# An antibody Fv against a helix-turn-helix regulator

A lone histidine stands out in today's site: it is the only aromatic side chain in a patch of helices and loops crowded with charges. It belongs to our target, a helix-turn-helix transcriptional regulator from Lactobacillaceae, possibly one domain of a longer protein. Every structure and binding effect we discuss is a model's prediction, not an experimental result.

Here is the target: MGISEKIKQCRKQKNLTQKDLADELHLSRKTISGWENGRGYPDIKSITQLSDIFGISVDDLLRDDNLLEHYADQDKRSLLANKIAQLHII

And here is the starting Fv: VH: EVKLVESGGGLVQPGGSLKLSCAASGITLSDYAMSWVRQTPEKRLEWVAYINRRGTVTYYPDTVKGRFTISRDNAKNSLYLQMSSLRSEDTAMYYCAREDVSDKDDNALDVWGAGTTVTVSS VL: DIQMTQSPSSLSASLGGKVTITCKASQDLYKELAWYQHKPGKGPRLLIQYGSTLAPDIPSRFTGSGSGRDYSFSISNLEPEDIAIYYCLQLLMPYTFGGGTQLEIK

Co-folded model of the target and the binder:
């Protein structure tokens, strides 16, 4: 399950609207909508806050994300793809 | 019928305190974010406080930050504004207003009360 | 903070006529803008939300348009009941109102 669907699913399981989540993160609702619809990606600070709010680990939040596929398509076998893999140190 | 009724306004001296109340009927207030908005004697509208549905996040403009506190009691279907260190500039008609915070793009302050008057004067 | 410049500050028009009020924001609002009517002794009444969406139970002679920083609001077929102050509100935190427009019918 990709990060966009995980954010949406976890948010709904916590009975939060997009605005509720945006308020907790001190972001706009449009930013949350963008994440849930694939128009952006949470920064590292936001990922840790999402982990706390949803009560799941950063690893579980990022697991099965297609982030490596996205960057691999743009820059095959790049150092960037290697850096992203290092963020998944489990 | 959805209705918001403000109360608790009155005459107060500078440096004084007041607590405004907003009682809701015809809706479950915990489904909505809430705001306080005031109209000055010059007929300007100013937003002065916001609280999310759960009461965990509040926002204030710099003009009232540190002096005003918004709170809610969802069990009593009520919203409050605690005002302290009041100034003559705080003289206004104060309204409570609800905001539908669903995932639709159509968010707005859609239901308002009729207001309660606060006068800060010596 | 986002500054809202509302124009004109007052206007006078004839019954059955049409008026237009504008709001200009200091930055893109992404259509997070609403229009309100305010009469003495009552709370503000929502007319238009999301820049152009008519609020429930509001007559279609009220219209809104615009995007980005520039928004317009019009009333056609003016009625005596339209005498009020009109405000725009931008809904990016912190919320800010336009300075208001007093409409009079001559």
């Amino acid at each position: 399950m990709g990060i966009s669907e995980k954010i949406k699913q976890c948010r709904k399981q916590k009975n939060l609207t997009q605005k509720d989540l945006a308020d907790e993160l001190h972001l706009s609702r449009k930013t949350i909508s963008g994440w849930e619809n694939g128009r952006g990606y949470p920064d590292i600070k936001s990922i840790t806050q999402l982990s706390d709010i949803f009560g799941i680990s950063v690893d579980d939040l990022l697991r099965d994300d297609n982030l490596l596929e996205h960057y691999a398509d743009q820059d095959k076998r790049s150092l960037l793809a290697n850096k992203i893999a290092q963020l998944h140190i489990i | 019928e959805v209705k918001l009724v403000e109360s608790g306004g009155g005459l107060v001296q500078p440096g004084g305190s007041l607590k405004l109340s907003c009682a809701a009927s015809g809706i479950t207030l915990s489904d909505y974010a809430m705001s306080w908005v005031r109209q000055t004697p010059e007929k300007r509208l100013e937003w002065v406080a916001y609280i999310n549905r759960r009461g965990t996040v509040t926002y204030y403009p710099d003009t009232v930050k540190g002096r005003f506190t918004i709170s809610r009691d969802n069990a009593k279907n009520s919203l409050y504004l605690q005002m302290s260190s009041l100034r003559s500039e705080d003289t206004a008609m104060y309204y409570c207003a609800r905001e539908d915070v669903s995932d639709k793009d159509d968010n707005a302050l859609d239901v308002w009360g009729a207001g309660t008057t606060v006068t800060v004067s010596s | 903070d986002i500054q809202m410049t509302q124009s004109p500050s007052s206007l006078s028009a004839s019954l059955g006529g049409k008026v237009t009020i504008t709001c200009k924001a200091s930055q893109d609002l992404y259509k997070e803008l609403a229009w309100y009517q305010h009469k003495p002794g009552k709370g503000p009444r929502l007319l238009i939300q999301y820049g152009s969406t008519l609020a429930p139970d509001i007559p279609s002679r009220f219209t809104g348009s615009g995007s980005g920083r520039d928004y317009s609001f019009s009333i056609s077929n003016l009625e005596p009941e339209d005498i009020a102050i009109y405000y725009c509100l931008q809904l990016l935190m912190p919320y800010t109102f336009g300075g208001g427009t007093q409409l009079e019918i001559k």

H: and L: mark the antibody's heavy and light chains, each numbered sequentially. Residues without a prefix, such as that histidine, His26, are the target's.

At the outset, CDR-H2 lies against Lys19, Asp20, Asp23 and Glu24, CDR-H3 reaches Arg11, Thr17 and Arg29, and CDR-L1 rests on Lys30. Each trial edits the current lead, initially this Fv, and is compared with it.

## H:Arg53→Tyr + H:Ser102→His + L:Glu32→Asn

These three edits are predicted to destabilize the complex. H:Arg53 forms a salt bridge with Asp20 and a hydrogen bond to the Asn15 backbone, while H:Ser102 only grazes Thr17, and L:Glu32 grazes Arg29 and Lys30. The variant has no reliable pose to inspect. Tyrosine cannot keep the salt bridge, a plausible cause, though the edits are not separated.

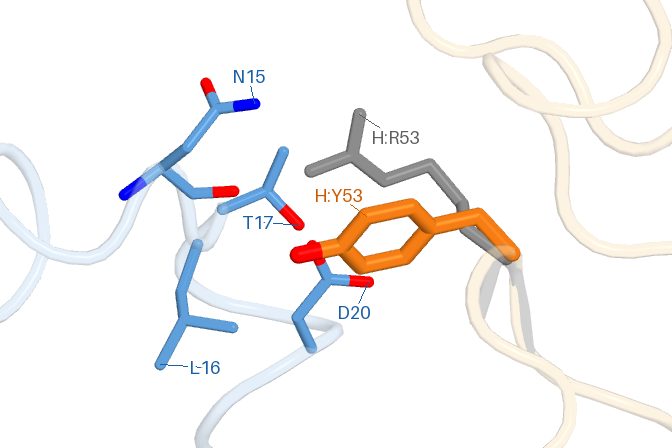
H:Arg53→Tyr is overlaid on the earlier pose near Asn15 and Asp20, with the old side chain gray, the new one orange and target residues blue. Only one of the repeated predictions is pictured each time, with dashes for its possible hydrogen bonds; the text goes by what most predictions agree on, which may be fewer bonds.

## H:Tyr50→Phe + H:Val57→Glu + H:Tyr59→Leu

Computed binding goes down with this CDR-H2 trio. H:Tyr50 lies against Lys19 and Asp23, hydrogen-bonding to the latter; H:Val57 rests on Asp23 and Glu24; H:Tyr59 skims Asp23 and His26. The new pose is uncertain, but phenylalanine lacks the bonding hydroxyl, and glutamate would put an acid beside two others. Either could hurt.

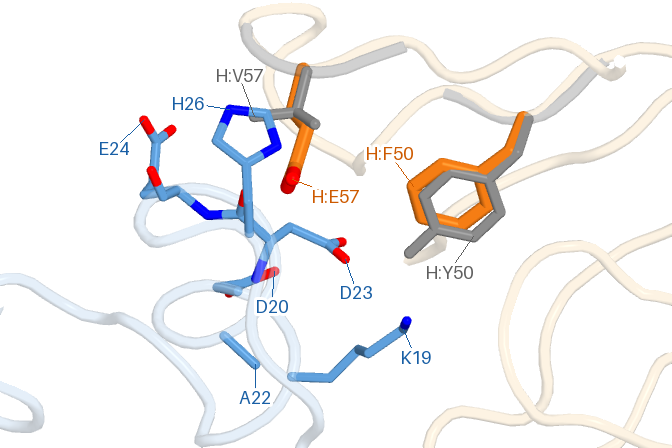
H:Val57→Glu and H:Tyr50→Phe are laid onto the earlier pose near Lys19, Asp23 and Glu24.

## H:Arg54→Lys + H:Val57→Lys + H:Tyr59→Val

This combination is expected to reduce affinity. H:Arg54 pairs with Glu24, which lysine could do in principle, and a lysine at H:57 would face acids too. Yet no trustworthy pose emerges. Perhaps matching charges cannot replace the fit of the original side chains.

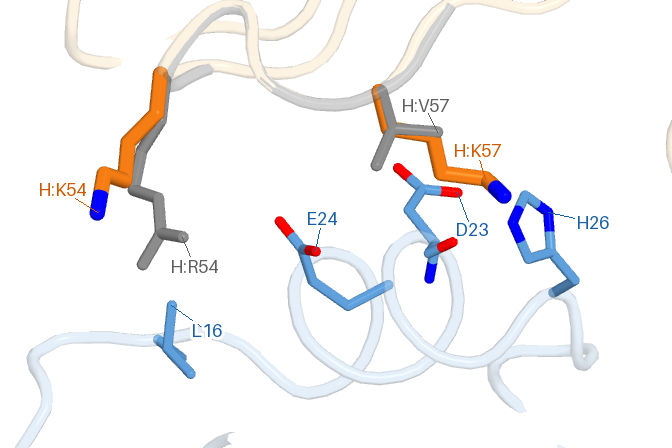
H:Val57→Lys and H:Arg54→Lys appear on the earlier pose with Leu16, Asp23 and Glu24.

## H:Val57→Ser

With serine alone, computed binding drops. Valine sits against Asp23 and Glu24, whereas the serine variant cannot be placed with confidence. Even acidic residues have carbon atoms to lean on, and a small polar side chain probably covers them poorly.

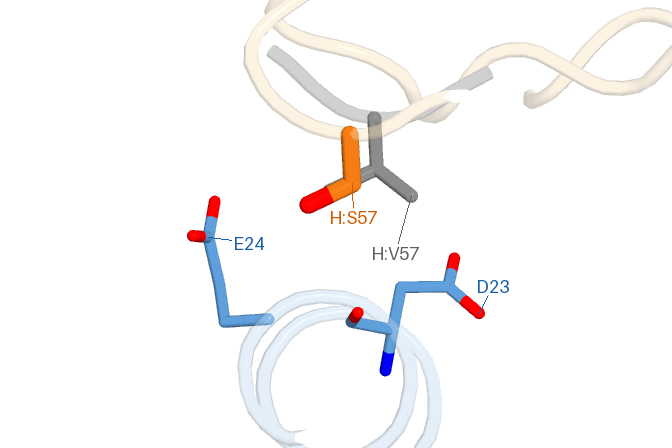
H:Val57→Ser is shown beside Asp23 and Glu24.

## H:Val57→Leu

Leucine is predicted to stabilize the complex greatly. The pose shifts, and H:57 now contacts Asp20 in place of Asp23 and Glu24. H:Tyr59 settles onto Asp23, H:Arg54 meets Asn15, and H:Tyr50 trades its packing on Lys19 and Asp23 for a hydrogen bond to Lys19. H:Arg53 loses its bond to Asn15. The gain may therefore reflect the whole rearrangement. We carry leucine forward.

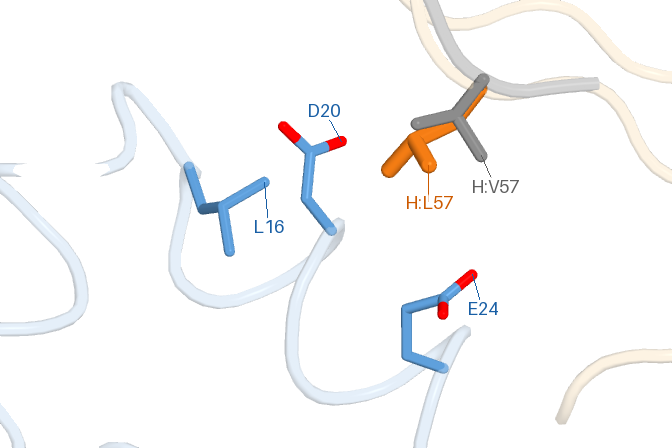
H:Val57→Leu is seen near Leu16, Asp20 and Glu24, with the old binder laid onto the new pose.

## H:Tyr59→Ser

Computed binding falls sharply with serine here. In the current lead, this tyrosine lies across Asp23 and Glu24 and hydrogen-bonds to Glu24. The variant's placement is unresolved. Serine keeps a hydroxyl, but presumably lacks the reach and surface of the ring.

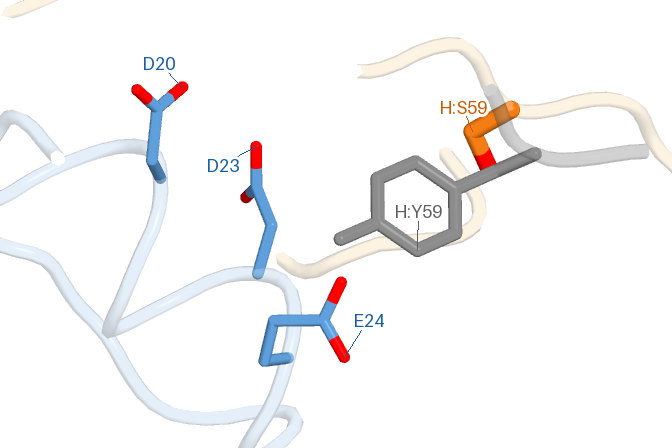
H:Tyr59→Ser is shown with Asp20, Asp23 and Glu24.

## L:Pro94→Tyr

This CDR-L3 edit is expected to enhance affinity. Proline only brushes His26; tyrosine lies against it and hydrogen-bonds to Asp23, so both ring and hydroxyl seem useful. The pose moves again: H:Tyr50 regains its packing on Lys19 and Asp23, and H:Arg53 its bond to Asn15. The recently acquired contacts of H:Leu57 with Asp20 and H:Arg54 with Asn15 disappear, as does the H:Tyr50 hydrogen bond to Lys19. The current lead now holds H:Leu57 and L:Tyr94.

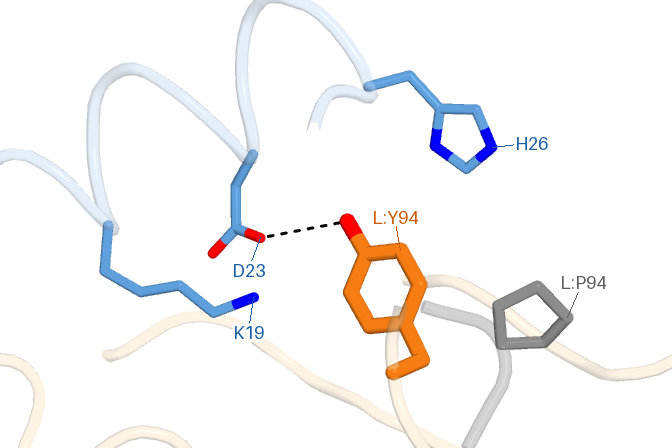
L:Pro94→Tyr is seen with Lys19, Asp23 and His26, the old binder laid onto the new pose.

## H:Asp103→Asn

Swapping acid for amide is predicted to destabilize the complex severely. Asparagine still touches Gln18 and bonds to its backbone, but the salt bridge with Arg11 and the contact with Thr17 are gone. Because the two side chains are so alike in shape, we can infer that the charge matters.

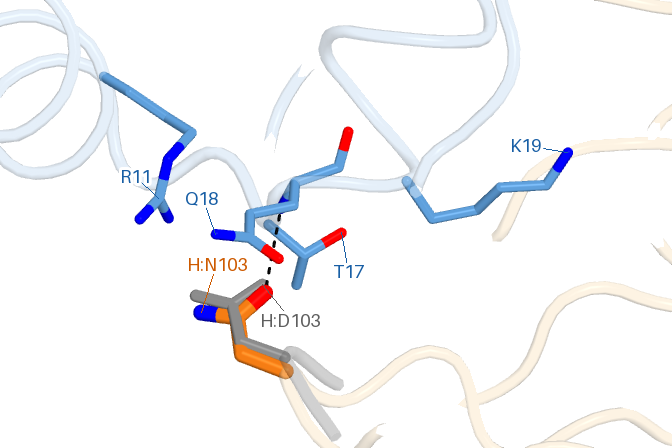
H:Asp103→Asn is shown among Arg11, Thr17, Gln18 and Lys19.

## H:Tyr50→Phe + H:Arg53→Asn + H:Arg54→Asn

Together, these are expected to reduce affinity steeply. They remove the H:Tyr50 hydroxyl that bonds to Asp23 and the H:Arg53 charge that pairs with Asp20; H:Arg54 currently just skims Leu16. With no dependable pose, we can only suspect that the acidic helix misses its polar partners.

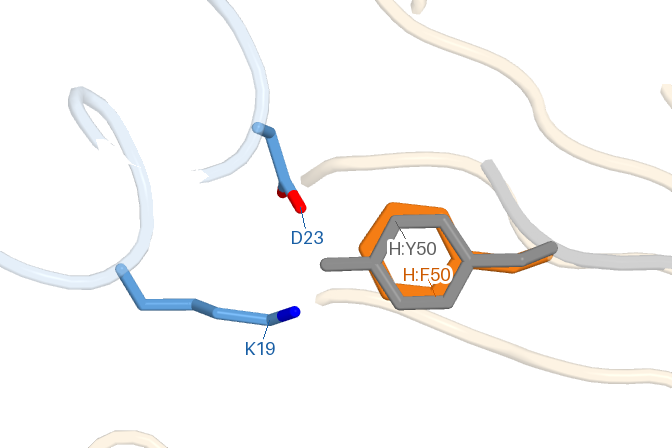
H:Tyr50→Phe is overlaid on the earlier pose beside Lys19 and Asp23.

## H:Val101→Leu

One added carbon sends computed binding far down. H:Val101 nestles against Lys19 while its backbone hydrogen-bonds to Thr17. The model cannot settle on a pose for the leucine variant. A longer side chain may crowd this spot and displace that backbone bond.

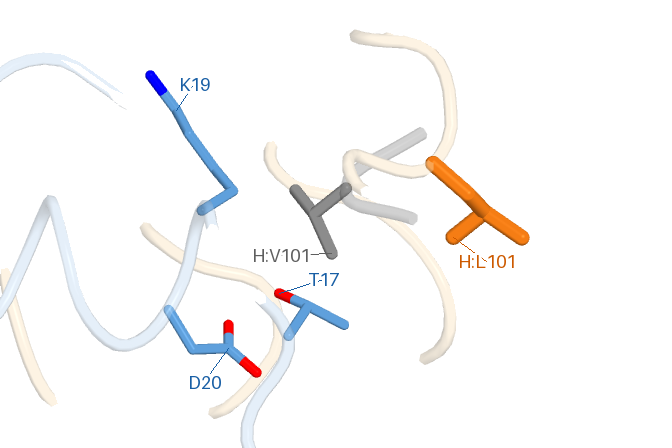
H:Val101→Leu is shown next to Thr17, Lys19 and Asp20.

## H:Arg53→Tyr + L:Tyr50→Asp + L:Tyr94→Asn

This set is predicted to destabilize the complex strongly. It removes the arginine that holds Asp20 and Asn15, and the ring that spans Asp23 and His26. L:Tyr50 hardly reaches Lys30, and without a credible pose we cannot say whether aspartate would pair with that lysine.

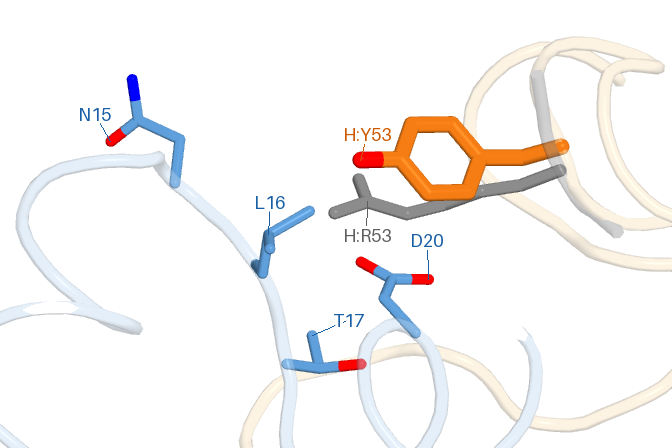
H:Arg53→Tyr sits on the earlier pose near Asn15, Thr17 and Asp20.

## H:Tyr59→Asn + L:Glu32→Gln + L:Tyr94→His

A large drop in computed binding follows these edits. By now, H:Tyr59 bonds to the Asp23 backbone and joins L:Tyr94 against His26, while L:Glu32 forms salt bridges with Arg29 and Lys30. The new arrangement is unclear. Shrinking both tyrosines and neutralizing the glutamate could each contribute.

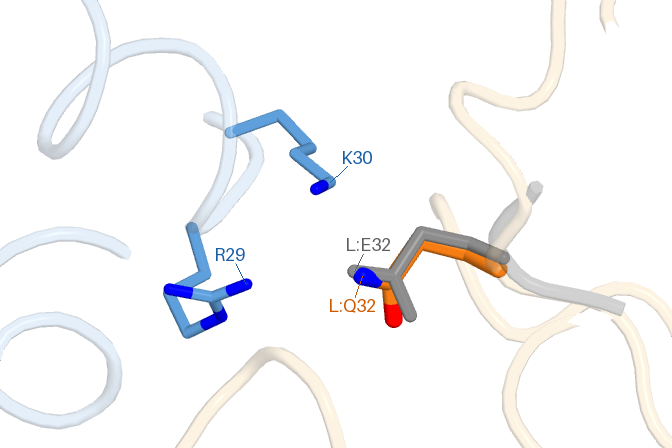
L:Glu32→Gln is laid onto the earlier pose beside Arg29 and Lys30.

## H:Leu57→Gly + L:Glu32→Pro + L:Tyr94→Asp

Here, affinity is expected to be much reduced. Glycine has no side chain to cover Asp23 and Glu24, proline cannot pair with Arg29 or Lys30, and aspartate might repel Asp23, to which the tyrosine bonds. These remain inferences, since the variant has no convincing pose.

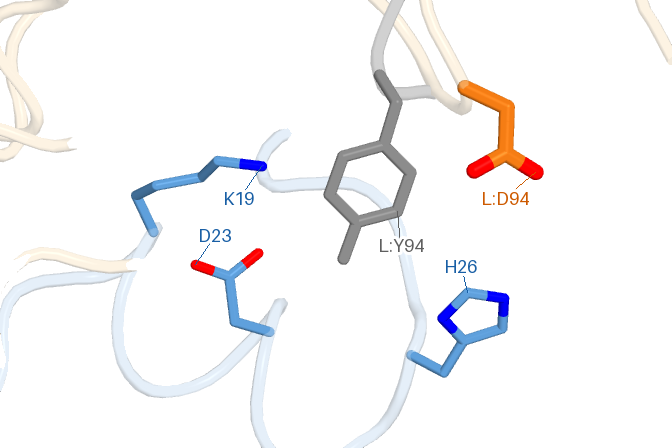
L:Tyr94→Asp is overlaid on the earlier pose with Lys19, Asp23 and His26.

## H:Tyr59→Lys

Lysine is predicted to destabilize the complex badly. The tyrosine bonds to the Asp23 backbone and leans on His26; where lysine would lie is uncertain. As with serine, losing the ring is the likely problem, and a positive charge near the acids does not appear to compensate.

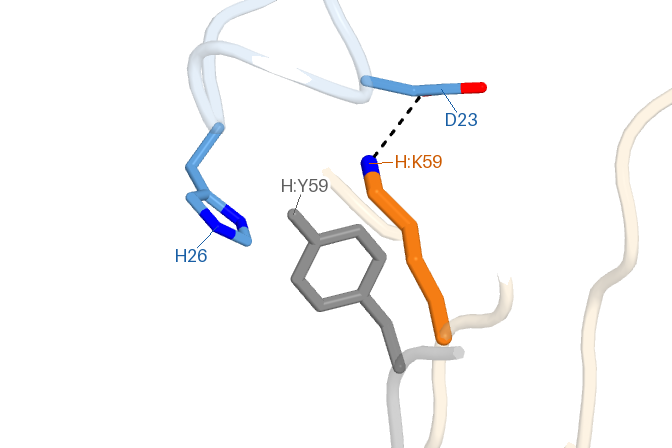
H:Tyr59→Lys is shown beside Asp23 and His26.

## H:Leu57→Val + L:Tyr30→His + L:Thr53→Lys

Computed binding goes up with this combination. Valine rests on Asp23 and Glu24, as leucine does. L:His30 only brushes Lys30, where tyrosine sat firmly, and L:53 has no steady target contact before or after. H:Tyr59 gains a hydrogen bond to His26, which may help, but the edited residues' own contacts do not explain the gain. All three edits are kept.

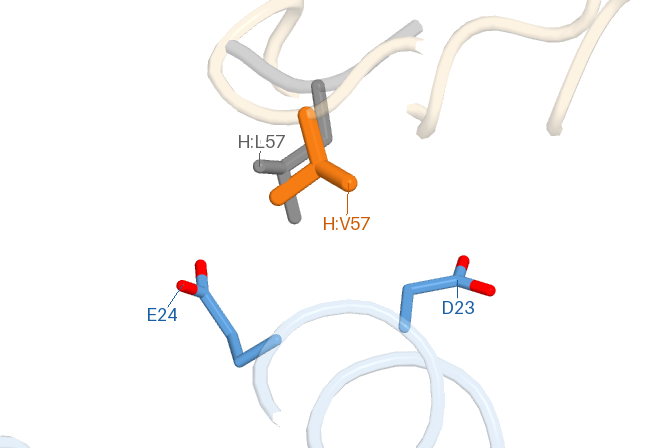
H:Leu57→Val is shown against Asp23 and Glu24.

## What this target wants

That last variant is our best overall, with a confidently modelled interface and far stronger predicted binding than the start. With H:57 back at valine, its net edits are L:Tyr30→His + L:Thr53→Lys + L:Pro94→Tyr.

Its sequence is: VH: EVKLVESGGGLVQPGGSLKLSCAASGITLSDYAMSWVRQTPEKRLEWVAYINRRGTVTYYPDTVKGRFTISRDNAKNSLYLQMSSLRSEDTAMYYCAREDVSDKDDNALDVWGAGTTVTVSS VL: DIQMTQSPSSLSASLGGKVTITCKASQDLHKELAWYQHKPGKGPRLLIQYGSKLAPDIPSRFTGSGSGRDYSFSISNLEPEDIAIYYCLQLLMYYTFGGGTQLEIK

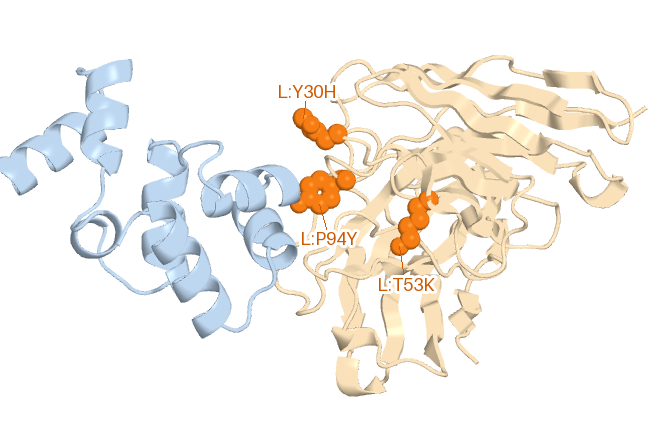
The final complex shows the target in pale blue, the binder in pale orange and side chains that differ from the start as orange spheres.

The predictions favor tyrosines at H:59 and L:94, each engaging both Asp23 and His26, and an aliphatic side chain at H:57. Whether valine or leucine suits H:57 may depend on the surrounding residues. They also favor compact valine at H:101 and a negative charge at H:103, facing Arg11.

Other contacts look worth preserving, although no single edit tests them. H:Tyr50 bonds to Asp23, H:Arg53 pairs with Asp20, and H:Arg54 and H:Thr56 hold Glu24. H:Asp105 and L:Glu32 meet the basic Arg29–Lys30 pair, while L:Leu92 and L:Met93 cover the His26–Ser28 loop.

The predictions argue against serine at H:57, serine or lysine at H:59, extra bulk at H:101 and a neutral amide at H:103. This charged surface appears to want opposite charges at specific points, with rings and snug nonpolar side chains between them.